# Fitting a minibinder to the sheet of a YceI family protein

The binder covers a patch of beta strands on its target, a YceI family protein from Cytophagaceae. Small hydrophobic side chains fill much of the patch, with charged and polar residues around them.

Target sequence: MVNKFYCSISIMLLCFSIQSLAQTKIYRTNNGEISFFSETPIENIDAYSESMSSAINPVNKDVAAVVLITSFKFKNALMQEHFNEKYLESDKYPKATFAGVINEDIDFKKPGSYKITVTGKLTLHGVEQKRTINGLLTIDPNLKLKMKSDFTIKLVDHKIEVPQLVVTKIAETIRISIIAEYELK

Starting binder, 63 residues: QRRREERERFRRLAEAWPEYVFARMARRRRGEPDDDVDDEVYRFLGGNEELFREFLRLFREFQ

Predicted structure:
């Protein structure tokens, strides 16, 4: 009687340990695409990066993304240097980050396209702002996931000063577009 | 080239950042201190002390 009881407890502990060793797979990318654009009377702000790193946890719906400011390219190299070094101060604030949670219930095992919102903290130029960002999450049958998102930021909300733009208020708002393809790993 | 090697190094550090953030978010939900999250990042970086210190310098400020 007692030996059978201890044997049953040992089997339960082994099952628990086996489940604890299973790793949760995470959707990951290191080549997410970010563009930002603002029309101005003087010169358009138009930059692109293909080096965003991001992860999405399908169990708890956590989202994280990071991009190095110096990965953004402009058509004009002088604008690129000025924008990154002087306006965003990339030596002091080398990255932009987002961390948040998908608000909707998503069955990540069911292929389809899902309109989502992600609430979290956007940090740019060392300034953190709470944001809710719209997105379209597409899940294909091969366990690949695509995120597309379009949203806006205000330069003043992140204490970014571009002298010529501050006077006009026209480039106060920057349009952000994100396209990322993730693999479950 | 040095510049190419620096970009590759920063790319490796950026890959560690989501692990760091997810670990901190989970601990914050539980009301736990997050002192040992740095150890998780250290292991993710393969125990590379130089990369780990650079990670802390560039990415820890988010928290």
């Amino acid at each position: 009687m007692v030996n059978k009881f201890y044997c049953s407890i040992s089997i339960m502990l082994l099952c628990f340990s086996i489940q604890s060793l299973a790793q949760t797979k995470i959707y990951r990318t290191n080549n997410g695409e970010i563009s930002f654009f603002s029309e101005t009377p003087i010169e358009n702000i138009d930059a692109y990066s293909e080096s965003m790193s991001s992860a999405i946890n399908p169990v708890n719906k956590d989202v994280a993304a990071v991009v190095l400011i110096t990965s953004f390219k402009f058509k004009n190299a002088l604008m690129q240097e000025h924008f990154n070094e002087k306006y965003l101060e990339s030596d002091k604030y080398p990255k932009a980050t987002f961390a948040g949670v998908i608000n909707e219930d998503i069955d990540f095992k069911k292929p389809g396209s899902y309109k989502i919102t992600v609430t979290g903290k956007l940090t740019l130029h060392g300034v953190e702002q709470k944001r809710t960002i719209n997105g379209l999450l597409t899940i294909d049958p091969n366990l690949k996931l695509k995120m597309k998102s379009d949203f806006t930021i205000k330069l003043v909300d992140h204490k970014i000063e571009v002298p010529q733009l501050v006077v006009t208020k026209i480039a106060e708002t920057i349009r952000i577009s994100i396209i990322a393809e993730y693999e479950l790993k | 080239q040095r510049r190419r090697e620096e970009r590759e190094r920063f790319r490796r550090l950026a890959e560690a950042w989501p692990e760091y953030v997810f670990a901190r978010m989970a601990r914050r939900r539980r009301g736990e201190p997050d002192d040992d999250v740095d150890d998780e990042v250290y292991r993710f970086l393969g125990g590379n002390e130089e990369l780990f210190r650079e990670f802390l310098r560039l990415f820890r400020e988010f928290q």

The binder meets this surface with helices 1 and 3. Each candidate alters the baseline, meaning the best design so far, and is compared with it. Every structure and outcome here reflects a computer prediction, not a laboratory measurement.

## R29->L/L58->E

Problem: Binder R29, in helix 1, forms a salt bridge with target D62, while L58, in helix 3, makes a backbone hydrogen bond to target K95. Is predicted binding diminished in the R29->L/L58->E candidate?

Solution: Yes, greatly, and the baseline stays. No reliable binding arrangement emerges. Leucine cannot keep the salt bridge and glutamate adds charge at a hydrophobic position, so either could be responsible.

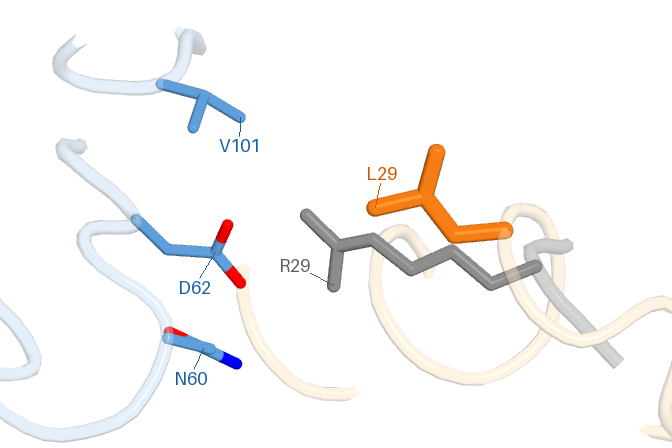
R29->L near target N60, D62 and V101, with the old side chain gray, the new one orange and target residues blue. Only one of the repeated predictions is pictured each time, with dashes for its possible hydrogen bonds; the text goes by what most predictions agree on, which may be fewer bonds.

## E15->D/M25->R

Problem: In helix 1, binder E15 touches and hydrogen-bonds to target N30, and M25 rests against target D62 and G100. Would E15->D/M25->R be considered affinity-maturing?

Solution: Yes, predicted affinity improves, and both changes enter the baseline. D15 hydrogen-bonds to target S53. R25 forms a salt bridge with target D62 and a hydrogen bond to the G100 backbone. Pairing opposite charges plausibly helps, though neither change is tested alone.

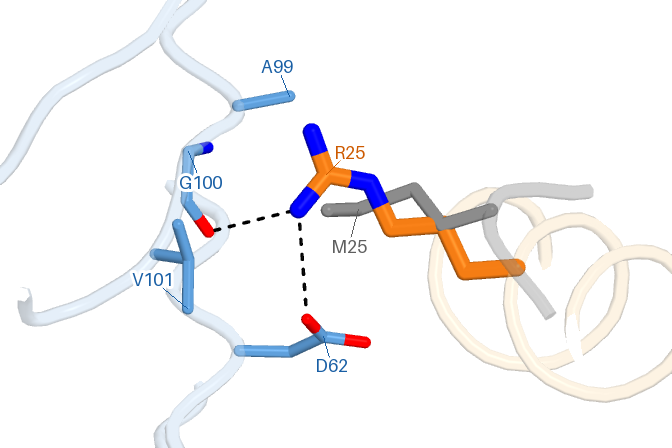
M25->R beside target D62, A99, G100 and V101.

## R11->E/N48->D

Problem: Consider R11->E/N48->D. Binder R11, in helix 1, hydrogen-bonds to target N30, including its backbone, while loop residue N48 has no lasting target contact. Does the pair raise, lower or preserve predicted binding?

Solution: It roughly preserves it, and the baseline stays. E11 only grazes target S51 and L68, and D48 remains unengaged. The arginine's hydrogen bonds appear dispensable.

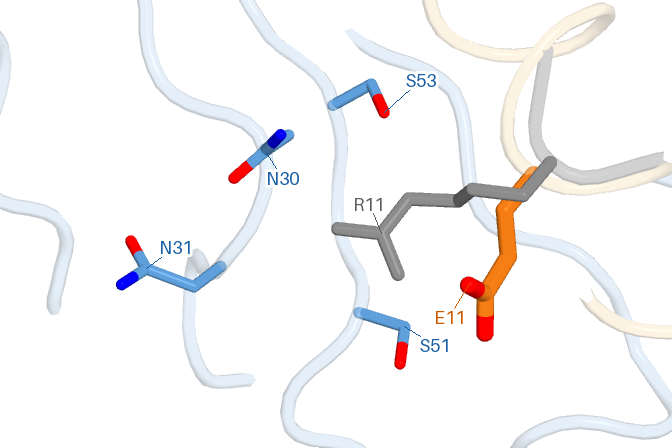
R11->E near target N30, N31, S51 and S53.

## D15->P/R25->M

Problem: Binder D15 hydrogen-bonds to target S53, and R25 engages target D62 and G100. Does D15->P/R25->M diminish modelled binding?

Solution: No, it is essentially undiminished, though neither change is kept. P15 lies against target N30 and M25 against target D62. New packing elsewhere, including binder R7 against target L68, may offset the lost polar bonds.

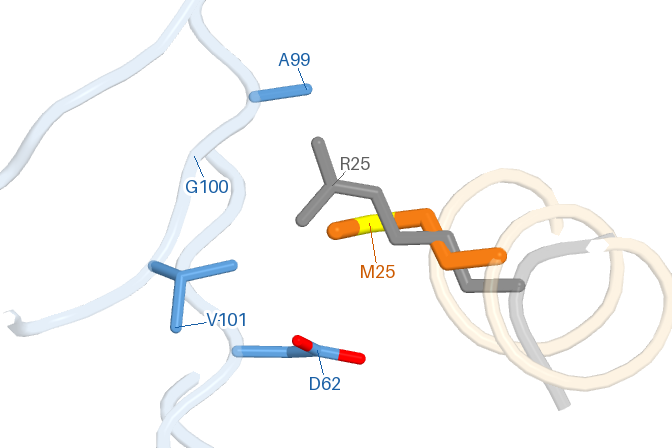
R25->M beside target D62, A99, G100 and V101.

## F10->W/R11->E/W17->F

Problem: Along helix 1, binder F10 touches target L68, R11 bonds to target N30, and W17 covers target A65, V66, T97 and F98. Would F10->W/R11->E/W17->F mature affinity?

Solution: Yes, the predicted gain is large, and all three are carried forward. The binder shifts: W10 spans target V66 and L68, E11 touches target N30, and F17 covers target A64, A65, V66 and T97. Binder V21 also reaches target A99.

Since R11->E appeared neutral earlier, the aromatic changes are the likelier cause. A larger ring at 10 and a smaller one at 17 may seat the helix better on the sheet.

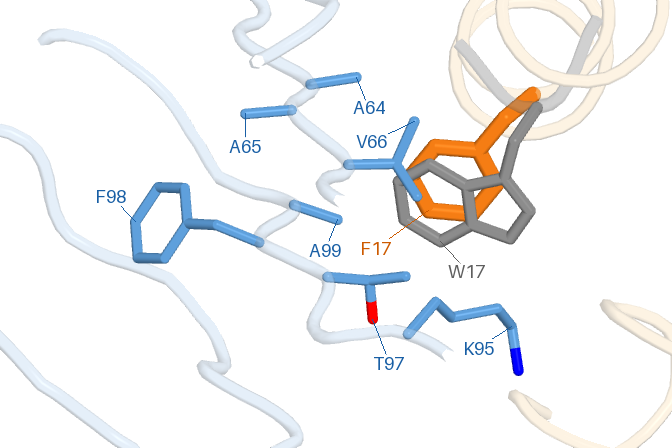
W17->F among target A64, A65, V66, T97 and F98.

## E11->N/V21->A/R25->Q

Problem: Binder E11 touches target N30, V21 meets target A99, and R25 pairs with target D62. Is predicted binding diminished by E11->N/V21->A/R25->Q, all in helix 1?

Solution: Yes, severely, so the baseline holds. The binder cannot be placed with confidence, leaving no contacts to interpret. Less hydrophobic bulk at 21 and the missing charge at 25 may both contribute.

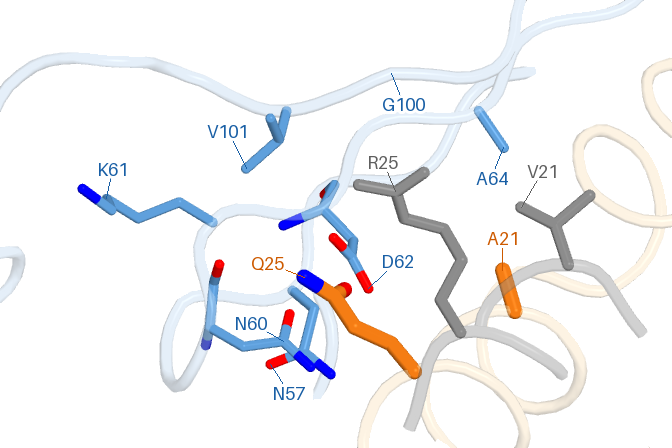
R25->Q and V21->A laid onto the baseline's pose, near target D62, A64 and G100.

## D15->T/F59->P

Problem: Binder D15 now makes a backbone hydrogen bond with target R28, and F59, in helix 3, lies against target V66 and K95. Would D15->T/F59->P count as affinity-maturing?

Solution: No, predicted affinity erodes sharply, and the pair is dropped. T15 skims target R28 and N30, P59 meets target T123, and binder L58 loses its bond to target K95. Proline lacks both an aromatic ring and a backbone hydrogen donor, so it probably disturbs helix 3 and its packing.

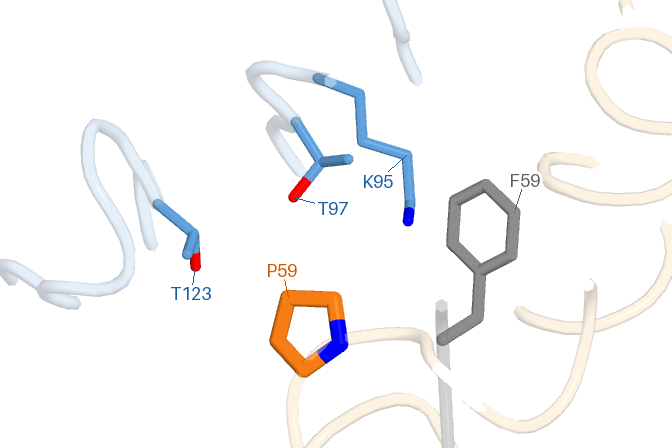
F59->P near target K95, T97 and T123, with the old binder laid onto the new pose.

## A14->E/F59->L

Problem: Consider A14->E/F59->L. Binder A14, in helix 1, lightly brushes target S53 and V66, while F59 contacts target V66 and K95. Does expected binding rise, fall or hold?

Solution: It falls steeply, and the baseline stays. No dependable pose is found. Glutamate may crowd a charge against the sheet, or leucine may fail to fill the ring's space.

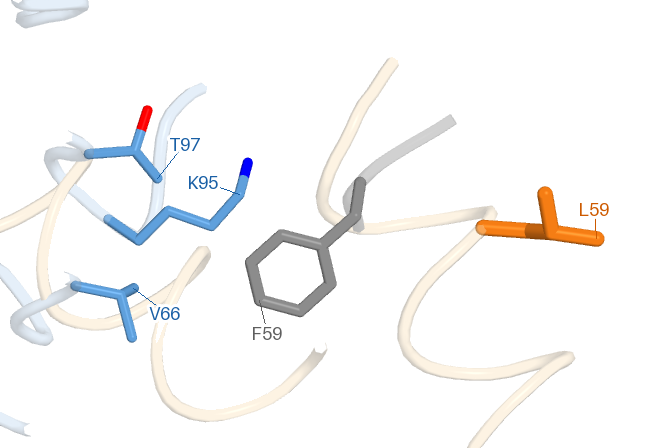
F59->L laid onto the baseline's pose, near target V66, K95 and T97.

## E11->H/D15->E/F22->M

Problem: Binder E11 and D15 contact target N30 and R28, respectively. F22, also in helix 1, covers target A55, I56, N57, D62, V63 and A64. Does E11->H/D15->E/F22->M diminish computed binding?

Solution: Yes, greatly, and nothing is kept. H11 grazes target S51, E15 touches target N30, and M22 misses target I56 and N57. Flexible methionine may cover these strands less well than a flat ring, although the other changes could contribute.

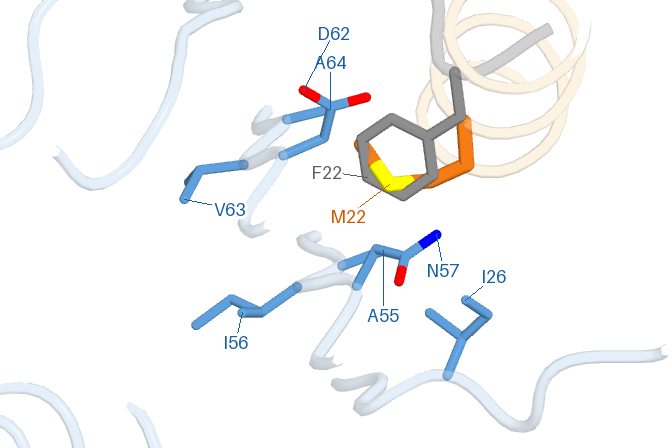
F22->M over target A55, I56, N57, D62, V63 and A64.

## E11->K/E19->K/F62->Q

Problem: In helix 1, binder E11 touches target N30 and E19 forms a salt bridge with target R28. In helix 3, F62 meets target T123. Would E11->K/E19->K/F62->Q mature affinity?

Solution: No, predicted affinity stays about flat, and the baseline remains. K11 still touches target N30, K19 has no steady partner, and Q62 only skims target K95, T97 and T123. Neither that salt bridge nor the ring at 62 seems essential.

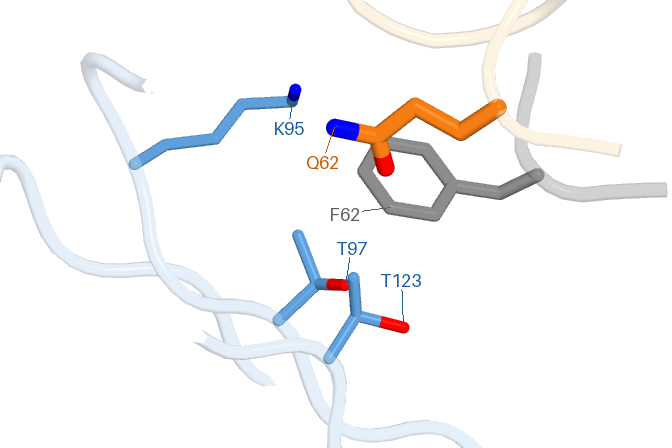
F62->Q near target K95, T97 and T123.

## F17->I/F22->L

Problem: Consider F17->I/F22->L. Binder F17 covers target A64 to V66 and T97, while F22 spans target A55 to N57 and D62 to A64. Is modelled binding raised, lowered or preserved?

Solution: It is lowered substantially, and both are discarded. The binder shifts, and I17 is left just brushing target V66, which binder W10 and F59 no longer pack against. L22 keeps the same partners, suggesting that the lost ring at 17 matters more.

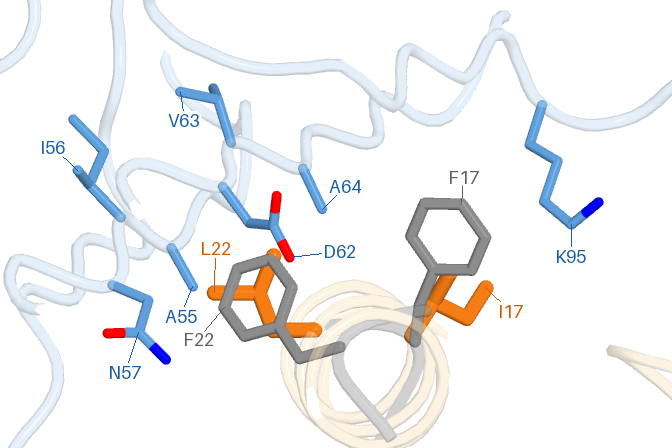
F22->L and F17->I with target A55, N57, D62, A64 and K95.

## F17->I/E19->A/R25->I

Problem: Binder F17 sits on the patch around target V66, while E19 and R25 form salt bridges with target R28 and D62, respectively. Is predicted binding diminished in the F17->I/E19->A/R25->I candidate?

Solution: Yes, drastically, so the baseline stands. No trustworthy placement results. Losing the bridge at 19 was tolerated before, so the isoleucines are likelier causes, one removing a ring and the other putting a branched hydrophobic group beside an acid.

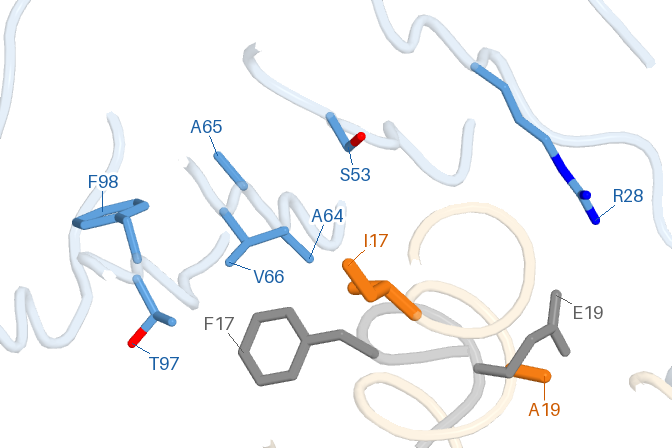
F17->I and E19->A near target R28, A64, V66 and T97.

## F22->M/R25->K

Problem: Binder F22 covers the strands around target A55 and A64, and R25 contacts target D62 and G100. Would F22->M/R25->K be affinity-maturing?

Solution: No, computed affinity erodes badly, and neither is retained. K25 keeps the salt bridge to target D62 and hydrogen-bonds to the G100 backbone, but M22 again misses target I56 and N57. Binder W10 and F17 lose some packing too. The repeated pattern points toward methionine without isolating it.

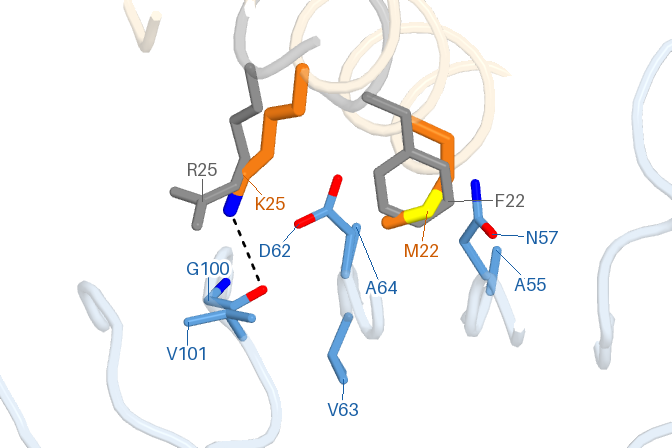
F22->M and R25->K near target A55, N57, D62, A64 and G100.

## P18->A/R60->A

Problem: Consider P18->A/R60->A. Binder P18, in helix 1, rests on target A55 and A64, while R60, in helix 3, has no steady target contact. Does the pair raise, lower or preserve predicted binding?

Solution: It raises it, and both join the baseline. A18 only brushes target R28, A55 and A64, A60 stays unengaged, and binder F17 loses some packing. The contacts do not explain the gain. Alanine may favor a more regular helix, particularly where it replaces proline.

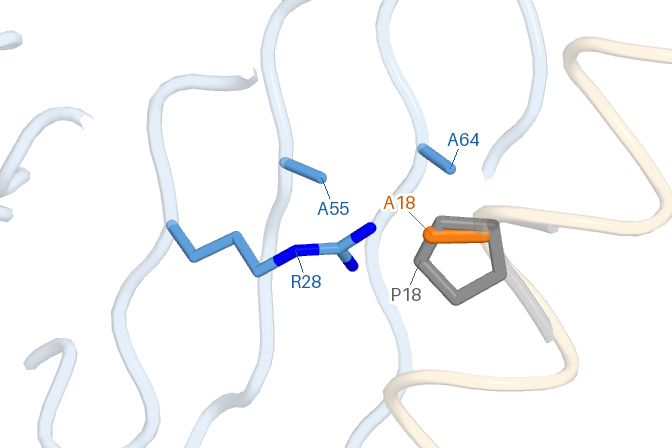
P18->A beside target R28, A55 and A64.

## V21->I/R29->Y

Problem: Binder V21 nestles against target A64 and A99, while R29 touches target N60 and pairs with target D62. Does V21->I/R29->Y diminish expected binding?

Solution: Yes, greatly, and the baseline is unchanged. The binder takes a different pose, with I21 on target S53 and V66 and Y29 without a steady partner. Crowding at 21, the lost salt bridge or both may displace it.

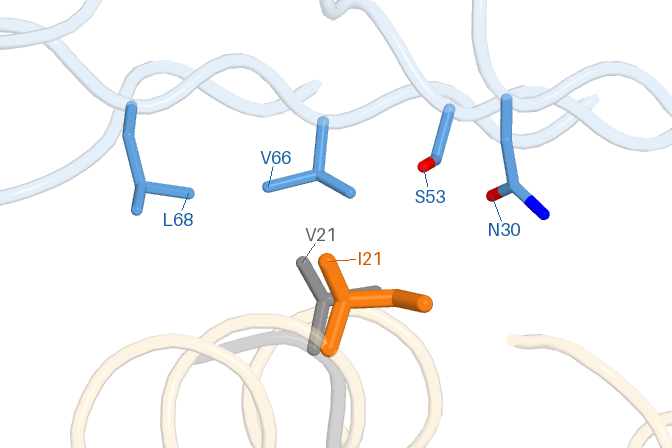
V21->I near target N30, S53, V66 and L68, with the old binder laid onto the new pose.

## What this target wants from a binder

The best design carries F10->W/R11->E/E15->D/W17->F/P18->A/M25->R/R60->A and is predicted to bind far better than the start.

Final sequence: QRRREERERWERLADAFAEYVFARRARRRRGEPDDDVDDEVYRFLGGNEELFREFLRLFAEFQ

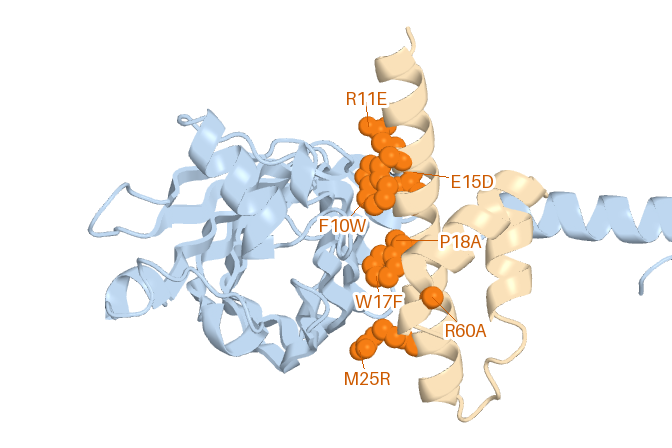
The final complex, with the target pale blue, the binder pale orange and side chains that differ from the start as orange spheres.

The predictions favor aromatic side chains laid across the sheet: binder W10 on target V66 and L68, F17 on target V66 and T97, F22 on the strands around target A55 and A64, and F59 against target K95. Compact residues suit the positions facing target alanines, with valine at binder 21 and alanine at 18.

They also favor arginines at binder 25 and 29 beside target D62, although methionine at 25 is tolerated in one combination. Binder L58 and E61 supply a backbone hydrogen bond and a salt bridge to target K95. Binder positions 11, 19, 48 and 62 appear more permissive.

Because the changes come in groups, the cautions are inferences. The predictions argue against replacing the binder's rings at 17, 22 or 59 with nonaromatic side chains, resizing V21, putting glutamate at 14 or 58, or giving up the positive charge at 29.